Student: My eye goes to an isoleucine on the edge of a sheet in CheW, a chemotaxis protein from Oceanospirillaceae, where a minibinder lays a strand alongside it.

The target is: MEMLEQTPALTNQYLTFMVHGKRYAISILEVKEIIEVSSMTRVPMAADAIRGVINLRGNVAPVIDLNQRLKNTATKIGRRSVILVVERHDQQDREIFGMLVDSVSEIVEIDLHDIQDAPDFGVGIRQEFIERMARINGSFVVMLHLGRILDAEELSQREAS

The starting binder is: NFRITFDLDPKNLLENIKKNENILQKLEEKYGDDEDAEIFLDIIQKLKEILEKRYKKYLEEQQ

Here is the predicted structure of the unmutated complex.
Amino acid sequence: MEMLEQTPALTNQYLTFMVHGKRYAISILEVKEIIEVSSMTRVPMAADAIRGVINLRGNVAPVIDLNQRLKNTATKIGRRSVILVVERHDQQDREIFGMLVDSVSEIVEIDLHDIQDAPDFGVGIRQEFIERMARINGSFVVMLHLGRILDAEELSQREAS
Amino acid sequence: NFRITFDLDPKNLLENIKKNENILQKLEEKYGDDEDAEIFLDIIQKLKEILEKRYKKYLEEQQ
Repeated sequence: MEMLEQTPALTNQYLTFMVHGKRYAISILEVKEIIEVSSMTRVPMAADAIRGVINLRGNVAPVIDLNQRLKNTATKIGRRSVILVVERHDQQDREIFGMLVDSVSEIVEIDLHDIQDAPDFGVGIRQEFIERMARINGSFVVMLHLGRILDAEELSQREAS
Repeated sequence: NFRITFDLDPKNLLENIKKNENILQKLEEKYGDDEDAEIFLDIIQKLKEILEKRYKKYLEEQQ
């Protein structure tokens, strides 16, 4: 297999960040920007995980509160809080949105040998949010599944009961 | 307000490096000389290294 041409150095680079005391990672290919938290327009009647909206060069994008989405508790915005602007292409559409996180940590290279499938048992969040698990310096880090974080069908369904 | 851009297209490499370096004053204004500023400075430096590597590979493919 000709891995060198099909997996350039970028596919092994990840941005790590903190949510509710835990470290997560996403590929830098999915990151568009890291922006400072400023006032956001709150969206009345939106799901709890939608903290508000932001203007991205004339386009409105939702901001997902990752503390709320992953741990059912709202982010307490602090000095290190940022919004990660991310983009995921699926088979039908580009999906661009913000993720409010507690802090960013670093950009790190993760070798394929240190990546494994998500376990069948809990790691403290819903299994569908886990794309893979990675080992970084002897610790495990969850690689988030961005397509499941912004799930328009789920987030549009309010808790009726 | 600062913005760190992750545009990894090698055709835009020099513009992206310049954009990210232009926010260093804003980071100093917000965080001063503490650990919070260092985190963002390290990310900007790492992005610069990644972009420079991609630019080198892009030039090799143009030959």

How do they meet?

Tutor: Every structure and outcome here is computed, and none is measured. That isoleucine is the target's Ile34. The binder's strand pairs with the backbone of target Lys32, Ile34 and Glu36. Its second helix covers target Val104 and Ile107, and acidic residues near that helix's start meet target Arg79 and Arg80.

Student: The first trial gives the binder tyrosine in place of Phe2, on the strand, and lysine in place of Asp42, on the second helix. What happens?

Tutor: A large predicted loss. Tyr2 keeps the backbone pairing with target Glu36, but another hydrogen bond there disappears, as does binder Lys30's salt bridge to it. Position 42 makes no lasting contact either way, and neither change can be blamed alone.

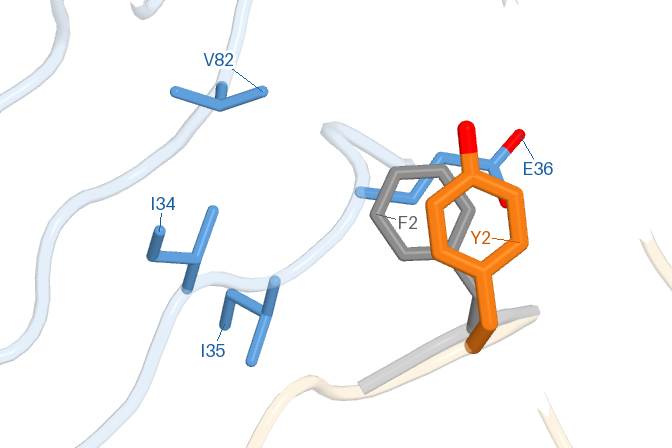
Tyrosine in place of Phe2 near target Ile34, Ile35 and Glu36, with the old side chain gray, the new one orange and the target blue. Dashes in these pictures mark polar contacts in a single prediction; the text counts only contacts that most of the models share.

Student: What about isoleucine in place of Leu8, in the loop after the strand, with tryptophan in place of both Asp36 and Ile39, and tyrosine in place of Ile50, along the second helix?

Tutor: It ranks far worse, with no reliable placement on the target. Asp36's salt bridges to target Arg79 and Arg80 need a charge that tryptophan lacks, and the new rings may crowd the helix face.

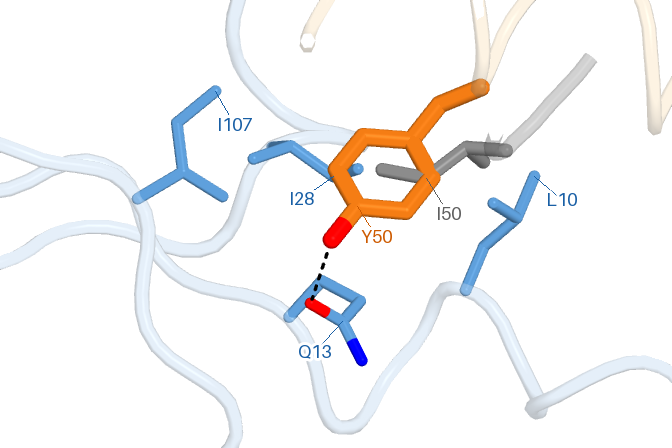
Tyrosine in place of Ile50 near target Gln13 and Ile107.

Student: And glycine in place of Ile39 with valine in place of Ile43, a helical turn apart?

Tutor: Predicted binding is improved, making this the running best. Gly39 only grazes target Val104 and Ser105, where isoleucine rested. Val43 gives up target Ile34, keeps Val104 and Ile107, and adds Leu15 and Glu106. Smaller side chains may let the helix settle closer, though the credit belongs to the pair.

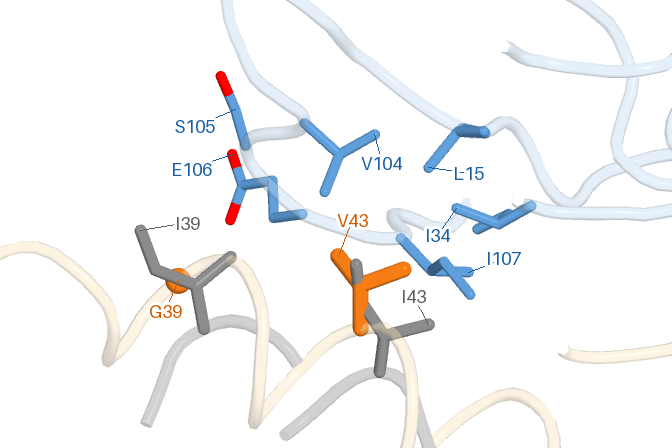
Valine in place of Ile43 and glycine in place of Ile39 near target Leu15, Val104 and Ile107.

Student: From there, glutamine in place of Ala37 and leucine in place of Val43, on the same helix?

Tutor: That ranks worse. Gln37 trades alanine's contact with target Arg80 for a hydrogen bond to Arg79's backbone. Leu43 touches the same residues as valine, so the contacts offer no clear explanation.

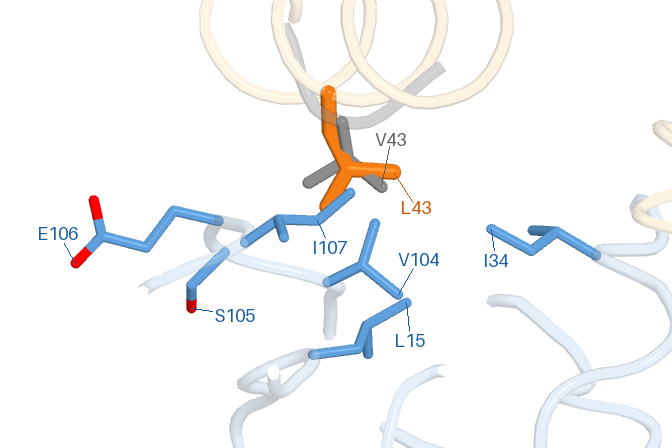
Leucine in place of Val43 near target Leu15, Val104 and Ile107.

Student: Next come serine in place of Thr5, tryptophan in place of Phe6, valine in place of Tyr31 on the first helix, and tyrosine in place of Ile50.

Tutor: The predicted loss is large, and the complex becomes uncertain. Phe6, just past the strand, lay against target Ile28 and paired with Lys32's backbone, while the other replaced residues only brushed the target. Tryptophan may be too big there, but it is not tested alone.

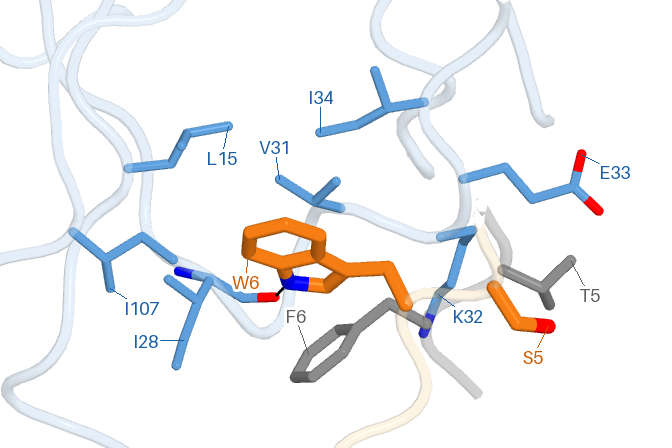
Tryptophan in place of Phe6 and serine in place of Thr5 near target Ile28, Lys32 and Glu33.

Student: How about tyrosine in place of Phe2, leucine in place of Arg3, and, late in the second helix, serine in place of Lys53 and arginine in place of Glu61?

Tutor: Predicted binding is greatly reduced. Arg3's salt bridge to target Glu33 goes. Tyr2 leaves target Glu36 and Leu3 pairs with Ile34's backbone, suggesting that the strand has shifted. Arg61 reaches target Gln6, while position 53 stays out of contact.

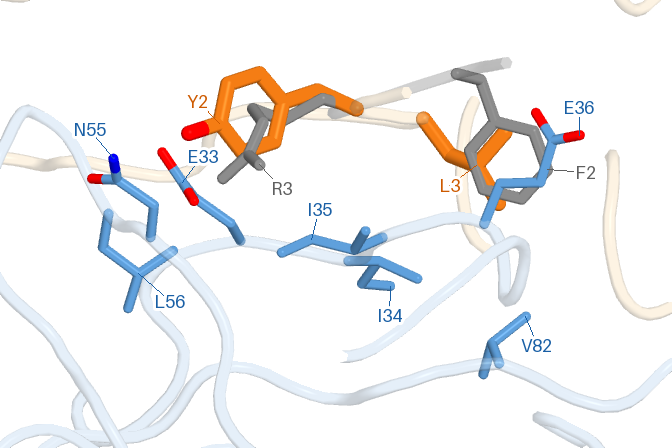
Tyrosine in place of Phe2 and leucine in place of Arg3 near target Glu33, Ile34 and Glu36.

Student: Histidine in place of Phe2, with tyrosine in place of Asp36?

Tutor: A predicted loss. His2 hydrogen-bonds to target Glu36 but gives up phenylalanine's nonpolar contact with Ile34 and Ile35, which polar bonds may not repay. Tyr36 stays against target Arg80 and adds a hydrogen bond, but removes a negative charge beside it.

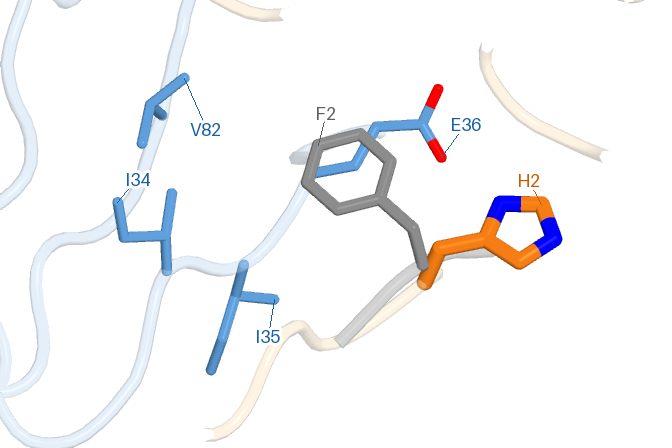
Histidine in place of Phe2 near target Ile34, Ile35 and Glu36.

Student: Take lysine in place of Arg3, glutamine in place of Thr5, arginine in place of the loop's Asp7, and serine in place of the second helix's Lys46.

Tutor: This ranks far worse, and no dependable binding arrangement emerges. Arg3 bridged to target Glu33, and Lys46 leaned on Ile107. Serine may be too short for that, and Arg7 may be repelled by target Lys32, but these are guesses.

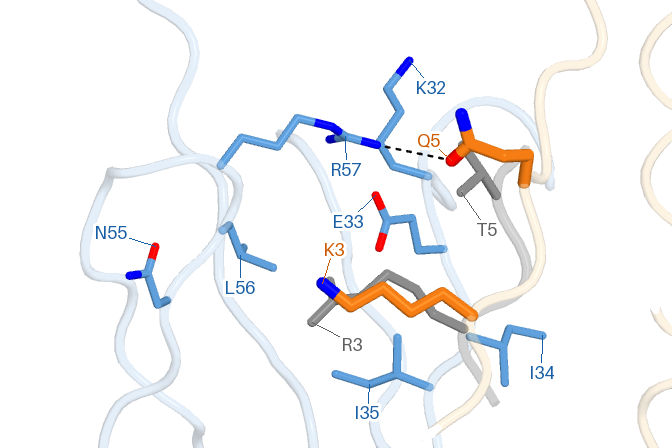
Lysine in place of Arg3 and glutamine in place of Thr5 near target Lys32, Glu33 and Arg57.

Student: Suppose we have tyrosine in place of Phe2, tryptophan in place of both Thr5 and Asp7, and tyrosine in place of Lys57, late in the second helix.

Tutor: Predicted binding falls sharply. Tyr2 keeps target Glu36 but loses Ile34 and Ile35. Trp5 rests on target Glu33, and Trp7, at a previously unengaged position, spreads over Lys32, Glu33, Arg57 and Ile96. Tyr57 stays clear. Large rings may gain little on such a charged surface.

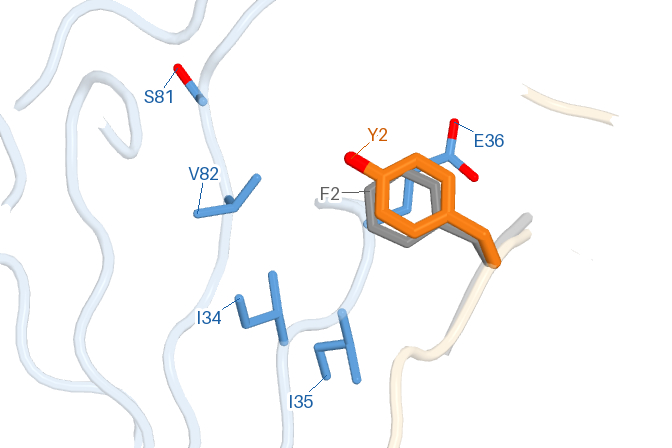
Tyrosine in place of Phe2 near target Ile34, Ile35 and Glu36.

Student: Then tyrosine in place of Phe2, phenylalanine in place of Leu8, leucine in place of the second helix's Phe40, and asparagine in place of Lys46?

Tutor: A predicted gain, and all of these carry into the new running best. Phe8 extends leucine's contact with target Leu10 to Ile28 and Leu29, a nonpolar patch suited to a ring. Asn46 still touches target Ile107 and adds a hydrogen bond to its backbone. Leu40 keeps target Val104, and Tyr2 keeps Ile35 and Glu36. No change is isolated, but tyrosine at 2 is evidently compatible with a better design.

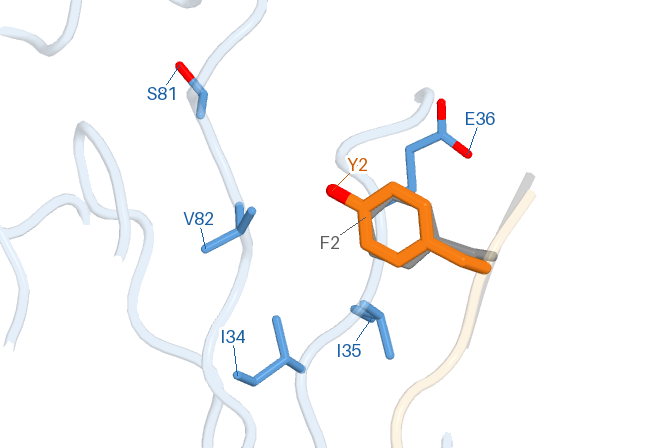
Tyrosine in place of Phe2 near target Ile35, Glu36 and Val82.

Student: What of histidine in place of Tyr2, tryptophan in place of Asp36, and phenylalanine in place of both Val43 and Arg54 on the second helix?

Tutor: It ranks much worse, without a trustworthy fit to the target. Asp36's salt bridges to target Arg79 and Arg80 cannot survive the change, and phenylalanine may overfill valine's space by Leu15, Val104 and Ile107.

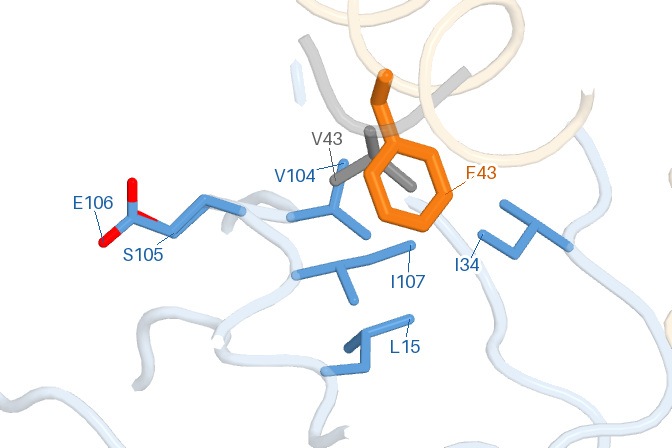
Phenylalanine in place of Val43 near target Leu15, Val104 and Ile107.

Student: Glutamate in place of Arg54, and leucine in place of Gln62, near the binder's end?

Tutor: Predicted binding is essentially unchanged. Glu54 touches target Leu10 as arginine did, probably through its carbon chain, so the charge seems unimportant. Position 62 remains off the interface.

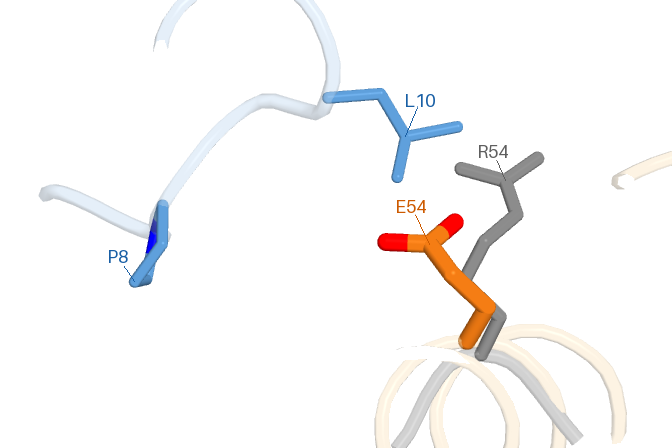
Glutamate in place of Arg54 near target Pro8 and Leu10.

Student: Lysine in place of both Asp42 and Glu60, on the second helix?

Tutor: The ranking holds about level. Asp42 skimmed target Ser105, whereas Lys42 touches Glu106 without a salt bridge. Position 60 makes no lasting contact. Lysine at 42 is thus tolerated here, despite featuring in the first trial's loss.

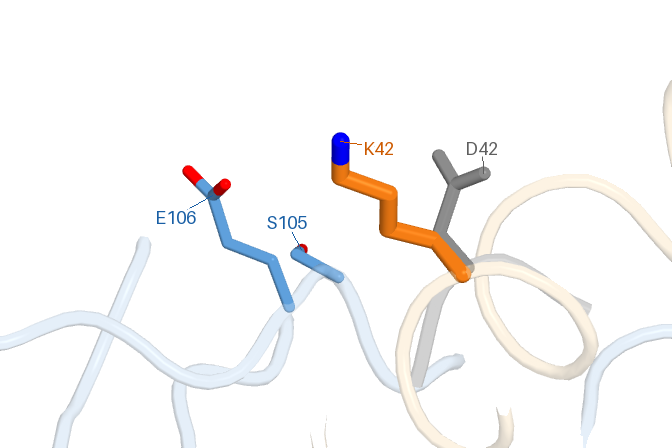
Lysine in place of Asp42 near target Ser105 and Glu106.

Student: Now isoleucine in place of Thr5, phenylalanine in place of Leu40, alanine in place of Asn46, and threonine in place of Ile50.

Tutor: Predicted binding is reduced. Ala46 cannot make asparagine's hydrogen bond to target Ile107. Thr50 swaps close contact with target Gln13 and Ile107 for a hydrogen bond to Gln13, and binder Asp36 loses its bridge to Arg79. Positions 5 and 40 change little, so the weaker hold on Ile107 is a plausible cause.

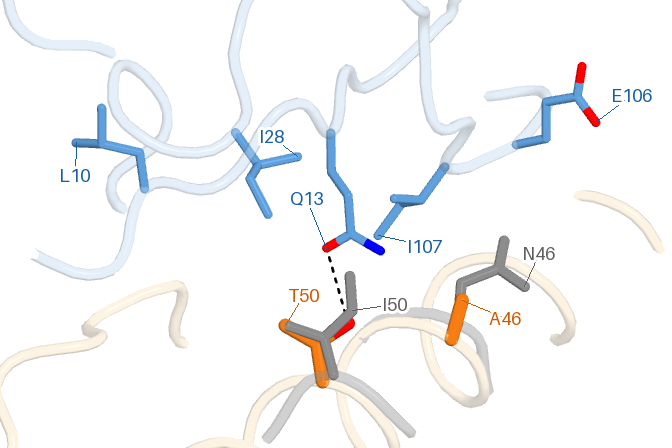
Threonine in place of Ile50 and alanine in place of Asn46 near target Gln13 and Ile107.

Student: And glutamate in place of both Arg54 and Lys57?

Tutor: It ranks about the same. Glu54 keeps target Leu10, and position 57 loses only a glancing touch on Thr7.

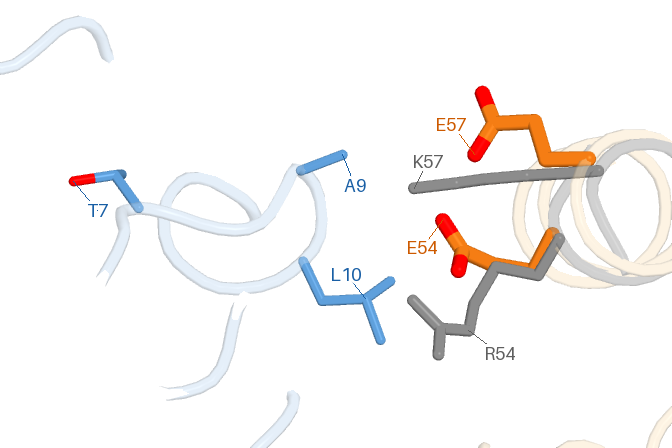
Glutamate in place of Arg54 and Lys57 near target Thr7 and Leu10.

Student: Consider leucine in place of Phe6, arginine in place of Asp36, glutamine in place of Ile50, and tyrosine in place of Arg54.

Tutor: A large predicted loss, with the binder's position unresolved. Phe6 nestled among target Ile28, Val31, Lys32, Ile34 and Ile107, a space leucine may underfill. Arg36 would bring positive charge toward target Arg79 and Arg80, and Gln50 a polar group toward Ile107. Any of these could contribute.

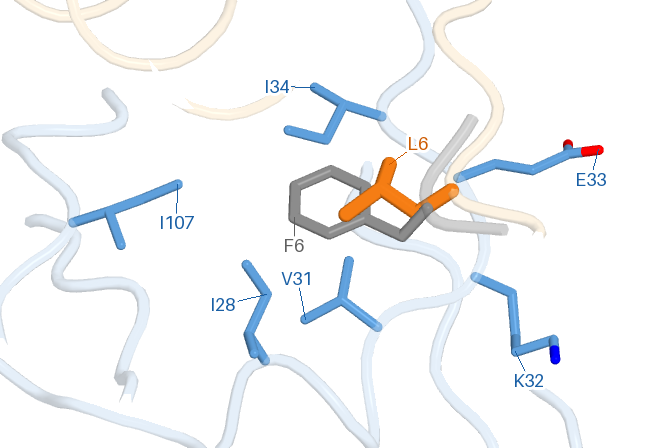
Leucine in place of Phe6 near target Ile28, Val31, Ile34 and Ile107.

Student: Glutamate in place of Arg54, with lysine in place of Glu60?

Tutor: There is no real predicted change. Position 54 still meets target Leu10, and position 60 stays away from the target.

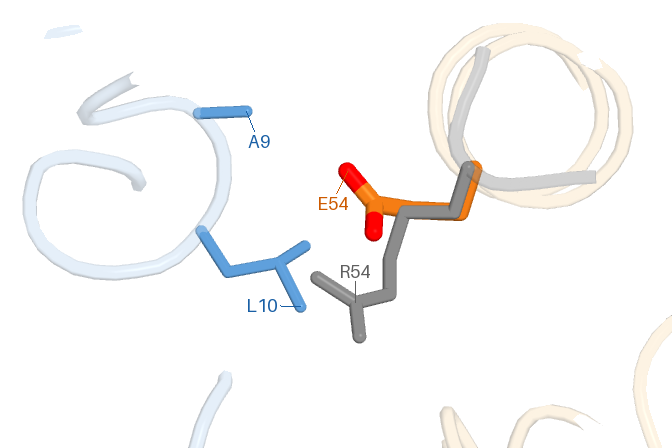
Glutamate in place of Arg54 near target Ala9 and Leu10.

Student: Which design is best overall, and what does this target want?

Tutor: The one carrying Tyr2, Phe8, Gly39, Leu40, Val43 and Asn46. It ranks better than the start, with a confidently predicted interface.

Its sequence is: NYRITFDFDPKNLLENIKKNENILQKLEEKYGDDEDAEGLLDVIQNLKEILEKRYKKYLEEQQ

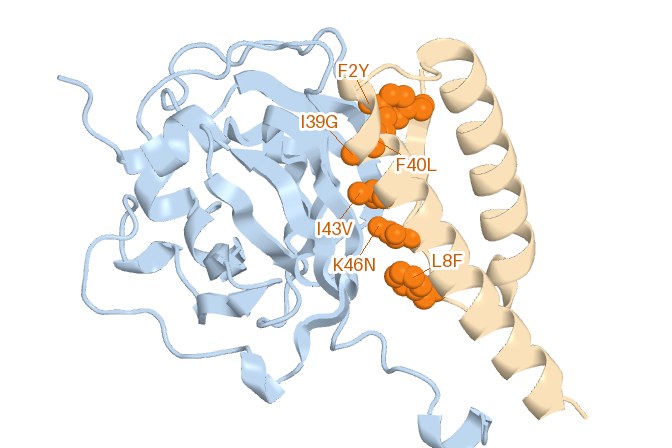
The final complex, target pale blue and binder pale orange, with side chains that differ from the start as orange spheres.

Tutor: Changes always come in groups, so advice on single positions is inference. The predictions favor a strand paired with target Lys32, Ile34 and Glu36, with phenylalanine or tyrosine at binder position 2 and Arg3 facing target Glu33. They favor phenylalanine at 6 and 8, over the nonpolar surface around target Ile28.

On the binder's second helix, they favor Asp36 beside target Arg79 and Arg80, small residues at 39 and 43 with Leu40 over target Val104, and Asn46 and Ile50 against target Ile107. Charge at 42, 54, 57 and 60 seems to matter little. What they suggest avoiding is bulky rings at 39 and 43, replacing Phe6 or Ile50, and losing the charges that face target Glu33 and the arginine pair.